The target is a bacterial Activator of Hsp90 ATPase homologue 1/2-like C-terminal domain-containing protein.

Target sequence: MKKSPAENKTGGISDQAVKKATGKSWEEWIATLDKAGTNRMNHTQIAAYLYEKQKLSGWWAQMVAVGYEQARGLRKPHERPDGYEIGVSRVVNVSLATLFKSWGDEKQRAKWLKTRDLEVKKATANKSMRITWSDKKTSLEVNFYQKGKGKAQVVVQHAKLKDSKEADKMKVYWAKTLDGLKAQLEK

Starting minibinder sequence: SEDEEQEELVDLAVEMRQGTRYLGPFLKGLILSTPPKERPELIKEEKKLLKHAQASIKEVAAKATSEAGKDSFRKVEEALEDVMRMVDELEAQ

The predicted pose of the binder on its target:
């Protein structure tokens, strides 16, 4: 059976993020660490090597070490994470109140979001919404920010996703969906 | 552009928060699976690395100028503080 990236999970960090921040993809880091013989090291030793010899920032040294151990099946977390989380945001050239209403008002939401069976658990006007997604298993935290006159930003965090494959799918879904929202509102 | 950079910083912070929250269980498993006589030195070394991680988070966070970015990075810092607290608690056992 071939290994999939989802089964050798990298701590919820995308290949795009690690490559941009460190100059190497996950595959490249895994190969680099294999070549350095770090498969016999514990987590702390791997992170120290990455920080001291590979000159990664402190935070990235920790994340690359976790991702390597996960990809090589060297160590499992003590407790499973409470699912995966992704985030997507967009700046929209409308007022904060208009942007919030596009999410909070069911009729307005229907104009850009096809999913009908979501449940709004809590809403704080012009600030946030917590939503149980239509799958009744995952959740959204939606935050709204003033970005200037006639300009606002929405940040969607979709949490409790079951694996990295679903996380990747939902990141693409929200990017497209928020582009649609932006286009709808900026007509 | 600056708007695209600030949007990318928000995206990065969300991923960093998730990764940081994932780090805790890995470290807990490492510490608890380490023989007790070896734990003090392991924890000492991991605390040094966690302080470097904290400093690097603050460095990236300083680039955020939007309120969304600042709020997102505050959540990353809080997540790392939770990891450091968990390590302190295990040390006390």
């Amino acid at each position: 059976m071939k290994k999939s990236p989802a089964e050798n999970k990298t701590g919820g960090i995308s290949d795009q993020a690690v490559k941009k921040a460190t100059g190497k993809s996950w595959e490249e880091w895994i190969a680099t660490l294999d070549k350095a013989g770090t498969n016999r090291m514990n987590h702390t030793q791997i992170a120290a090597y990455l920080y001291e010899k590979q000159k990664l920032s402190g935070w990235w040294a920790q994340m690359v070490a976790v991702g390597y151990e996960q990809a090589r099946g060297l160590r499992k977390p003590h407790e499973r994470p409470d699912g995966y989380e992704i985030g997507v945001s967009r700046v929209v050239n409308v007022s904060l109140a208009t942007l919030f209403k596009s999410w909070g008002d069911e009729k307005q939401r229907a104009k850009w979001l096809k999913t009908r069976d979501l449940e709004v658990k809590k809403a704080t006007a012009n600030k946030s919404m917590r939503i149980t997604w239509s799958d009744k298993k995952t959740s959204l935290e939606v935050n709204f920010y003033q970005k200037g006159k006639g300009k606002a930003q929405v940040v969607v965090q979709h949490a409790k996703l079951k694996d990295s494959k679903e996380a990747d799918k939902m990141k693409v879904y929200w990017a497209k969906t928020l582009d649609g929202l932006k286009a709808q509102l900026e007509k | 552009s600056e708007d695209e950079e600030q949007e990318e910083l928000v995206d990065l912070a969300v991923e960093m928060r998730q990764g940081t929250r994932y780090l805790g269980p890995f470290l807990k498993g490492l510490i608890l699976s380490t023989p007790p006589k070896e734990r003090p030195e392991l924890i000492k070394e991991e605390k040094k690395l966690l302080k470097h991680a904290q400093a690097s988070i603050k460095e990236v966070a300083a680039k955020a100028t939007s309120e969304a970015g600042k709020d997102s990075f505050r959540k990353v810092e809080e997540a790392l503080e939770d990891v450091m607290r968990m390590v302190d608690e295990l040390e006390a056992q």

All structures and binding outcomes here are computed predictions, with no measurements behind them.

## Mutant 1

Predicted binding worsens when the binder carries p.Glu8Asp, p.Glu15Leu and p.Glu46Arg. The shorter Asp8 loses the salt bridge to target Lys20. Leu15 exchanges a hydrogen bond and a salt bridge, to target Ser14 and Lys171, for packing against target Ile13, Ala17 and Trp60. Arg46 still bonds to target Gln62 but leaves target Thr44 for His43. The new packing may not repay the lost polar contacts, though no single mutation can be blamed. The starting design remains the current lead.

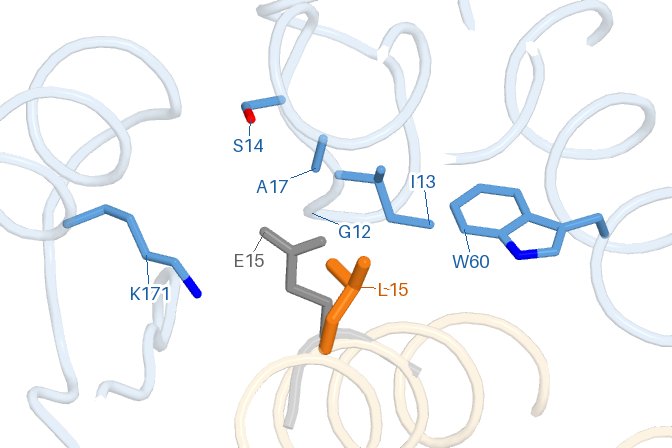
The p.Glu15Leu site, with the old side chain gray, the new one orange, and target residues including Ser14, Trp60 and Lys171 blue. In every panel, a dashed line is a polar contact in that particular model; only those that persist from model to model count as bonds in the text.

## Mutant 2

As a variant of the current lead, the mutant with p.Arg17Tyr and p.Glu46Lys is predicted to be a far weaker binder. Tyr17 gives up the salt bridge to target Glu85 and meets target Glu141 and Asn143 instead. Lys46 hydrogen-bonds to target His43 in place of Thr44 and Gln62, plausibly because lysine cannot accept hydrogen bonds as glutamate does. Either change could be costly, and neither is kept.

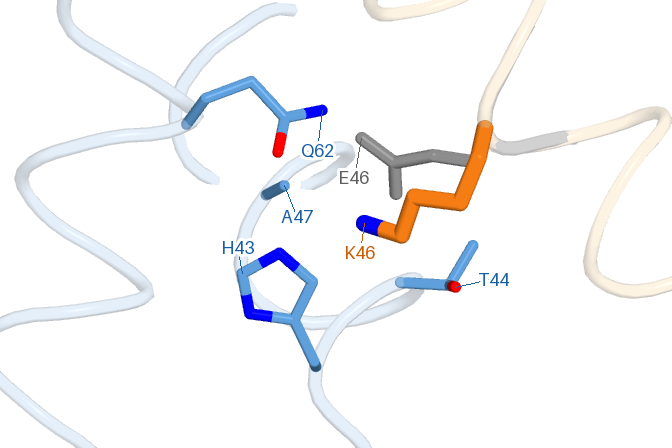
The p.Glu46Lys site near target His43, Thr44 and Gln62, with the old binder laid onto the new pose.

## Mutant 3

With p.Asp3Gly and p.Leu12Tyr, the modelled interaction keeps about the strength of the current lead. Glycine has no side chain to maintain the salt bridge from binder Asp3 to target Lys151. Tyr12, however, rests against target Trp60 and hydrogen-bonds to it, where leucine had no lasting contact. Gain and loss may cancel, and the lead is unchanged.

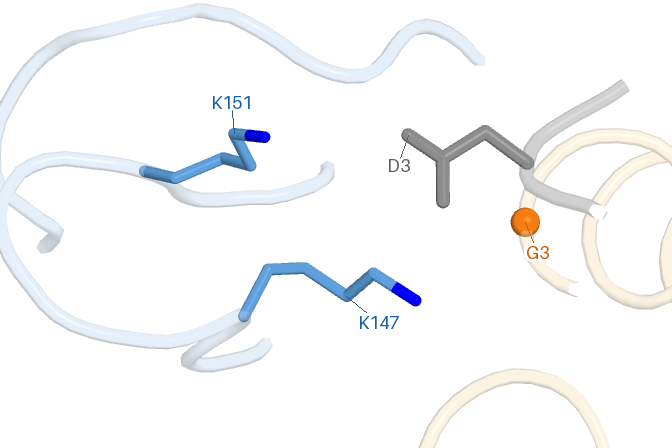
The p.Asp3Gly site beside target Lys147 and Lys151.

## Mutant 4

For p.Leu49Phe with p.Ala53Val, the computed verdict is a roughly equivalent binder. In the binder's second helix, Phe49 leaves target Thr44 and Ala48 and reaches target Tyr51, Gly58, Ala61 and Gln62. Val53 adds target Gln62 to its existing neighbours, Gly58 and Trp59. Binder Leu23, Leu27 and Leu42 all lose contacts, so the added bulk seems mainly to redistribute packing. Neither mutation is retained.

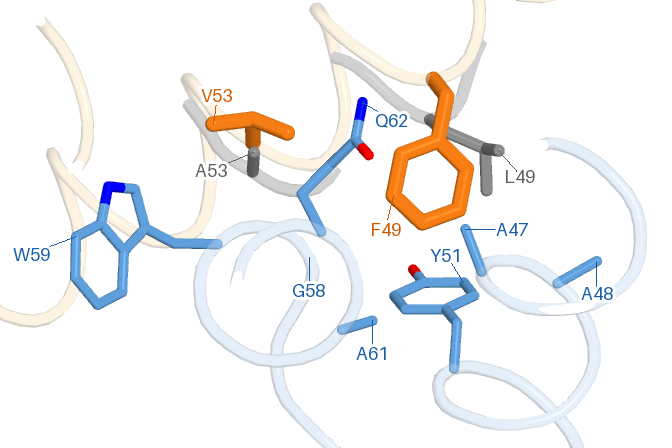
The p.Leu49Phe and p.Ala53Val sites with target Tyr51, Gly58, Trp59 and Gln62.

## Mutant 5

If p.Pro25Lys and p.Ser56Asp are engineered into the binder, the target is expected to find it an essentially unchanged partner. Lys25 preserves the backbone hydrogen bond to target His78 and adds a salt bridge to target Asp82. Asp56 keeps its bond to the backbone of target Trp59 and also bonds to target Ser57. Binder Arg17 meanwhile parts from target Glu85. The new polar contacts may only just repay the cost of shedding water. The lead stays.

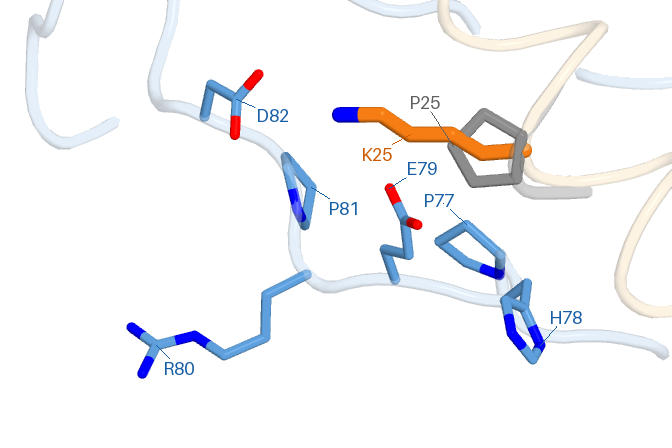
The p.Pro25Lys site along the target loop containing Pro77, His78 and Asp82.

## Mutant 6

Predicted binding holds with p.Phe26Asn. The binder's phenylalanine lies against target Val66, Gln70, Arg75 and Pro77, whereas asparagine hydrogen-bonds to target Glu69. Binder Leu23 takes up contact with target Val66, and binder Leu30 reaches target Asn42, which may compensate. Even a well-packed ring can thus be replaceable, but with no gain the lead keeps Phe26.

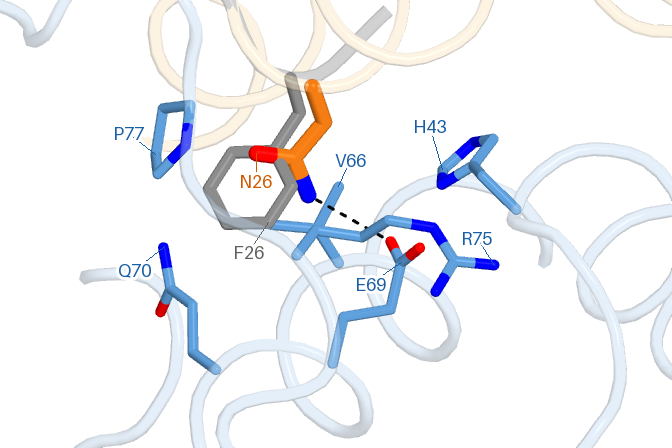
The p.Phe26Asn site among target Val66, Glu69, Gln70, Arg75 and Pro77.

## Mutant 7

The variant combining p.Phe26Trp, p.Leu50Asp and p.Ile57Glu is predicted to be a far weaker binder than the current lead. It cannot be placed reliably on the target, so its contacts are unknown. In the lead, binder Ile57 rests on target Trp59, and binder Leu50 only grazes target Gln62. Charges at these hydrophobic positions could disturb the interface or the binder's own fold, and tryptophan could crowd the site of binder Phe26. All three mutations are discarded.

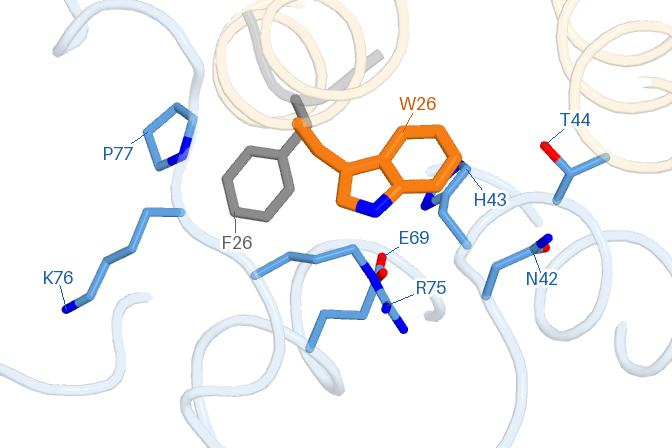
The p.Phe26Trp site near target His43, Glu69, Arg75 and Pro77, with the mutant laid onto the earlier design's pose.

## Mutant 8

The interaction made with p.Pro25Lys and p.Leu42Gln retains about the predicted strength of the current lead. Lys25 again pairs with target Asp82, and binder Arg17 again loses target Glu85, suggesting an even trade of salt bridges. Gln42 hydrogen-bonds to target Thr44, which leucine simply leaned against. Neither mutation is carried forward.

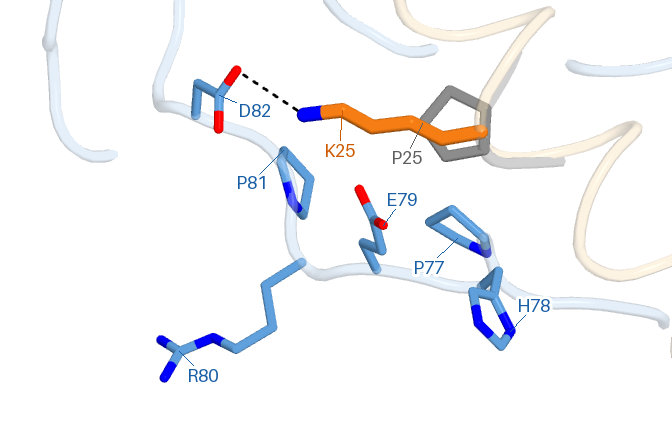
The p.Pro25Lys site with target His78, Pro81 and Asp82.

## Mutant 9

For p.Asp71Ala, the computed verdict is an improved binder. This third-helix position loses its hydrogen bond to target Tyr145 but still touches that residue. On the binder's first helix, Glu7 and Asp11 gain hydrogen bonds with target Ser89. Alanine favors helices and avoids holding a charge against an aromatic ring, and either effect could outweigh the lost bond. Because the mutation comes alone, the gain belongs to it. This mutant becomes the current lead.

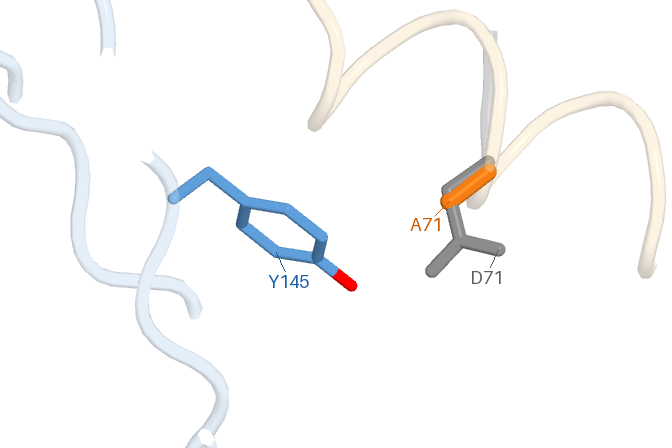
The p.Asp71Ala site beside target Tyr145.

## Mutant 10

With p.Glu2Asp and p.Glu67Pro built in, the target is expected to find the binder much the same partner. Asp2 preserves the salt bridge to target Lys147, and Pro67 lies against target Tyr145 as glutamate did. The unchanged contacts fit the outcome, and neither mutation is adopted.

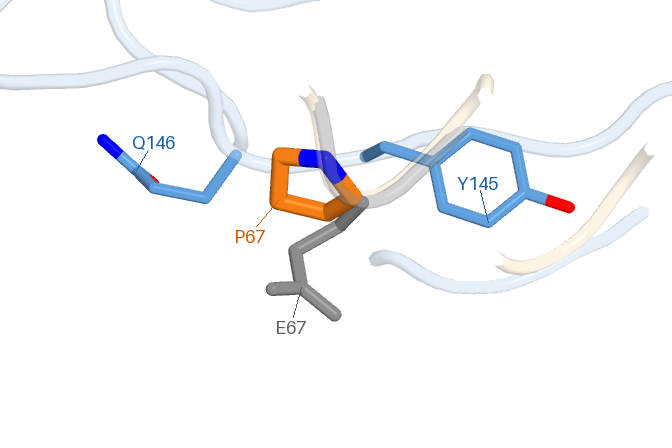
The p.Glu67Pro site next to target Tyr145 and Gln146.

## Mutant 11

Predicted binding improves with p.Asp11Glu and p.Tyr22His. Glu11 keeps the hydrogen bond to the backbone of target Ser89, while adding packing against target Val88 and a salt bridge to target Arg90. His22 retains target Gly11 and Pro81 as neighbours and also touches target Thr10. Glutamate's longer reach along the target strand is an attractive explanation, although the mutations are not tested separately. Both join Ala71 in the current lead.

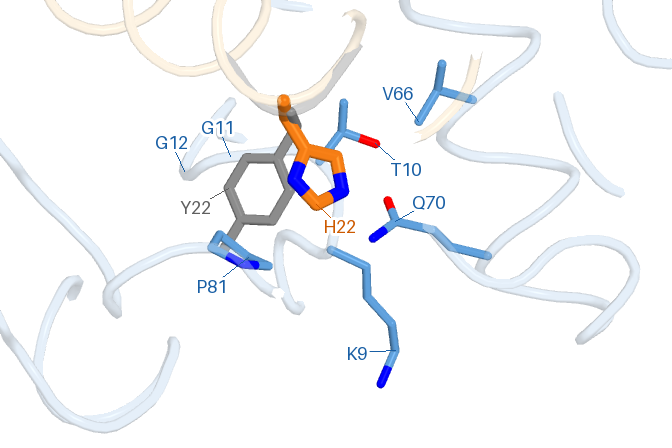
The p.Tyr22His site with target Thr10, Gly11 and Pro81.

## Mutant 12

As a variant of the current lead, the mutant with p.Val10Ile, p.His52Asn and p.Ala71Asp is a weaker binder in the predictions. Ile10 touches target Ser89 and Val155 just as valine does. Asn52 stays against target Tyr51 but loses the hydrogen bond to it. Asp71 regains its bond to target Tyr145, yet it reverses a favorable mutation and is therefore a likely contributor to the decline. The lead is retained.

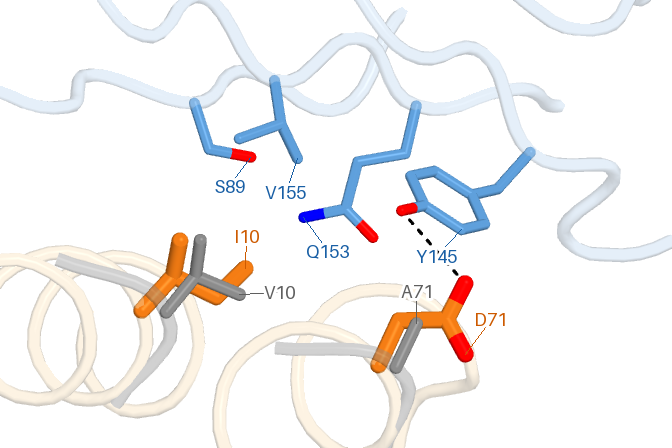
The p.Val10Ile and p.Ala71Asp sites with target Ser89, Tyr145, Gln153 and Val155.

## Mutant 13

With p.Gln6Glu, p.Leu30Phe and p.Leu49Tyr, the modelled interaction gains strength over the current lead. Phe30 settles against target Asn42, His43 and Arg75, which leucine only brushes. Tyr49 keeps contact with target Thr44 and Ala48, trades target Ala47 for Tyr51, and hydrogen-bonds to target Glu52. Glu6 lies against target Lys147, as glutamine did. The rings appear to cover surface that the leucines reach poorly, though this mutant alone cannot apportion the credit. All three mutations enter the lead.

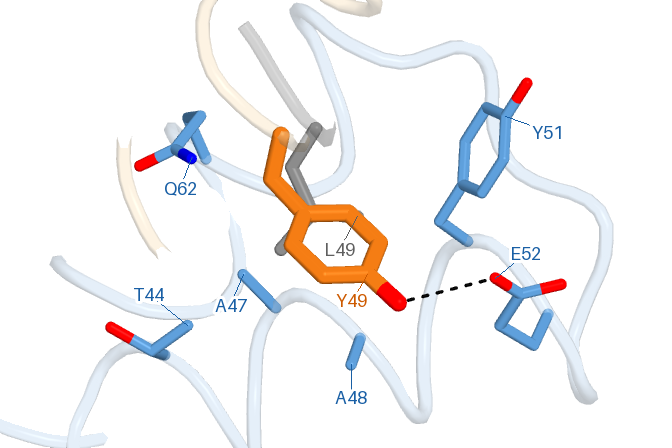
The p.Leu49Tyr site with target Thr44, Ala48, Tyr51 and Glu52.

## Mutant 14

For p.Met16Phe, p.Phe30Thr and p.Glu67Trp together, the computed verdict is an impaired binder. Phe16 touches target Trp60 as well as Trp59, and Trp67 remains against target Tyr145. The smaller Thr30 keeps target Asn42 and His43 but no longer reaches target Arg75. That loss may matter, as may the broken salt bridges from binder Asp3 and Glu8 to target Lys147 and Lys20, respectively. None of the mutations is kept.

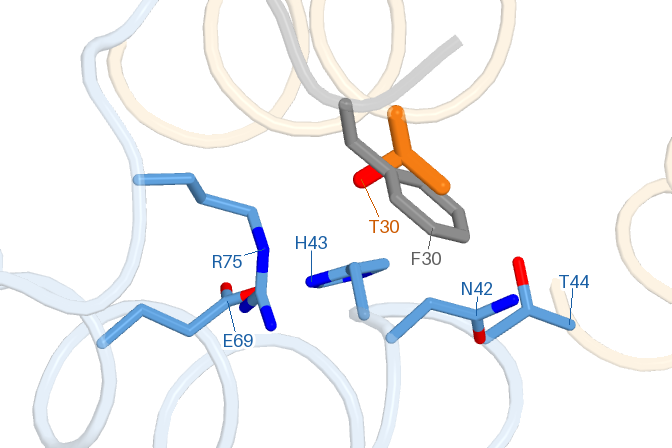
The p.Phe30Thr site near target Asn42, His43 and Arg75.

## Mutant 15

If p.His22Tyr, p.Pro25Met and p.His52Val are introduced, the binder is expected to be about as tight a partner as before. Tyr22 shares histidine's contacts with target Gly11 and Pro81. Met25 shifts from target Glu79 to Pro81 while keeping the backbone bond to target His78. Val52 touches target Tyr51 without the former hydrogen bond. Tolerance of Tyr22 hints that binder Glu11 drives the gain in mutant 11. The lead does not change.

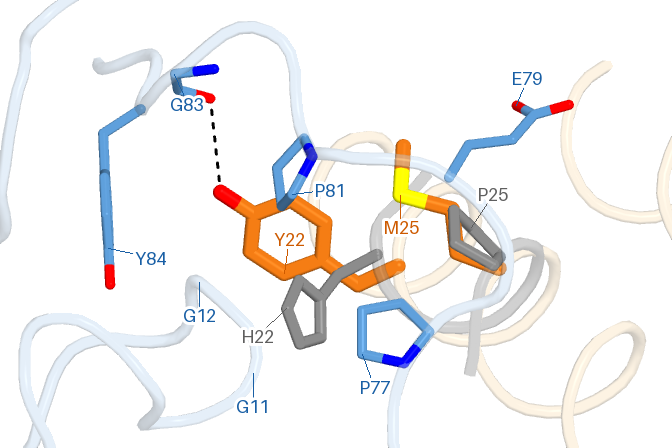
The p.His22Tyr and p.Pro25Met sites with target Gly11, Glu79 and Pro81.

## Mutant 16

Predicted binding worsens with p.Asp3Met, p.Phe30Val and p.Glu67Gln. Met3 still touches target Val91 but cannot form aspartate's salt bridges to target Lys147 and Lys151. Val30 retains target His43 while losing Asn42 and Arg75, and Gln67 stays against target Tyr145. A smaller residue at binder position 30 again accompanies a decline, although the lost charge pairs could also contribute. The mutant is set aside.

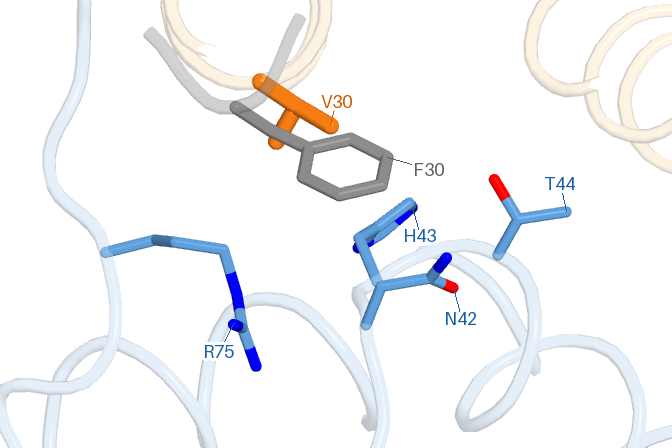
The p.Phe30Val site with target Asn42, His43, Thr44 and Arg75.

## Mutant 17

The p.Tyr49Lys variant is predicted to bind more weakly than the current lead. Lysine lies along target Thr44, Ala47 and Ala48, but loses tyrosine's packing against target Tyr51 and its hydrogen bond to target Glu52. Despite its charge, it forms no salt bridge with that glutamate. Binder Glu46 and His52 also lose hydrogen bonds. This isolated change supports keeping Tyr49, whose rigid ring may both position its hydroxyl and steady its neighbours.

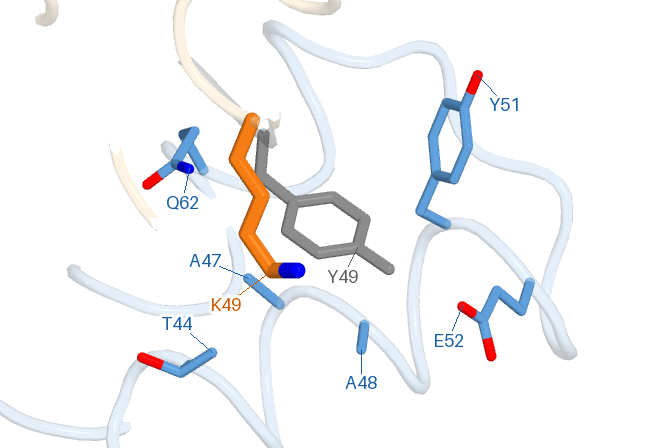
The p.Tyr49Lys site beside target Thr44, Ala47, Ala48, Tyr51 and Glu52.

## Mutant 18

With p.Arg17Tyr and p.Gln18Arg, the modelled interaction loses a great deal of strength against the current lead. Tyr17 scarcely reaches target Glu85, the former salt-bridge partner. Arg18 pairs with target Asp82 and Glu85 but gives up glutamine's contacts with target Gly11, Gly83 and Tyr84. Binder Lys75 also loses target Glu141.

Tyr17 is shared with mutant 2, which makes it suspect. Yet mutants 5, 8 and 15 lose the Arg17 salt bridge without penalty, so that contact alone does not explain the drop. Neither mutation is kept.

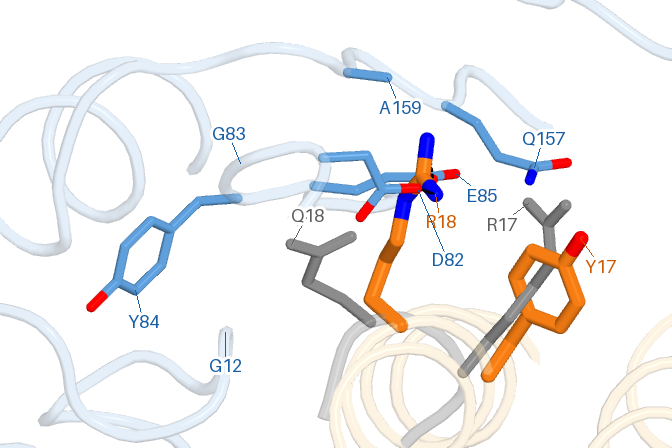
The p.Arg17Tyr and p.Gln18Arg sites with target Asp82, Gly83, Tyr84 and Glu85.

## The resulting design

Mutant 13 is the best design overall, with a confidently modelled interface and far better predicted binding than the start. It carries p.Gln6Glu, p.Asp11Glu, p.Tyr22His, p.Leu30Phe, p.Leu49Tyr and p.Asp71Ala.

Final sequence: SEDEEEEELVELAVEMRQGTRHLGPFLKGFILSTPPKERPELIKEEKKYLKHAQASIKEVAAKATSEAGKASFRKVEEALEDVMRMVDELEAQ

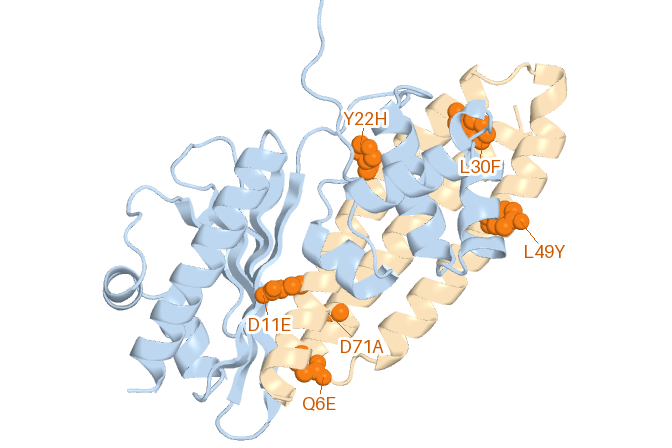
The whole final complex, with the target pale blue, the binder pale orange, and side chains that differ from the start as orange spheres.

## What the predictions favor

The clearest preferences come from single mutations: alanine over aspartate at binder position 71, against target Tyr145, and tyrosine over lysine at 49, beside target Tyr51 and Glu52. Combined mutations suggest a long acidic side chain at binder position 11, reaching target Arg90, and a large ring at 30, spanning target Asn42, His43 and Arg75.

With less certainty, the predictions favor keeping binder Glu8 for target Lys20, binder Glu46 for target Thr44 and Gln62, and binder Arg17 and Gln18 near target Glu85. Binder Met16, Ala53 and Ile57 supply hydrophobic packing around target Trp59. Binder positions 22, 25 and 26 tolerate some substitution.

The changes to avoid are Asp71 and Lys49 in the binder and, judging only from combinations, tyrosine at 17, small residues at 30, positive charge at 46, and acids at 50 and 57. An added polar contact is not enough by itself, and the predicted gains here come from side chains that preserve or extend packing against the target.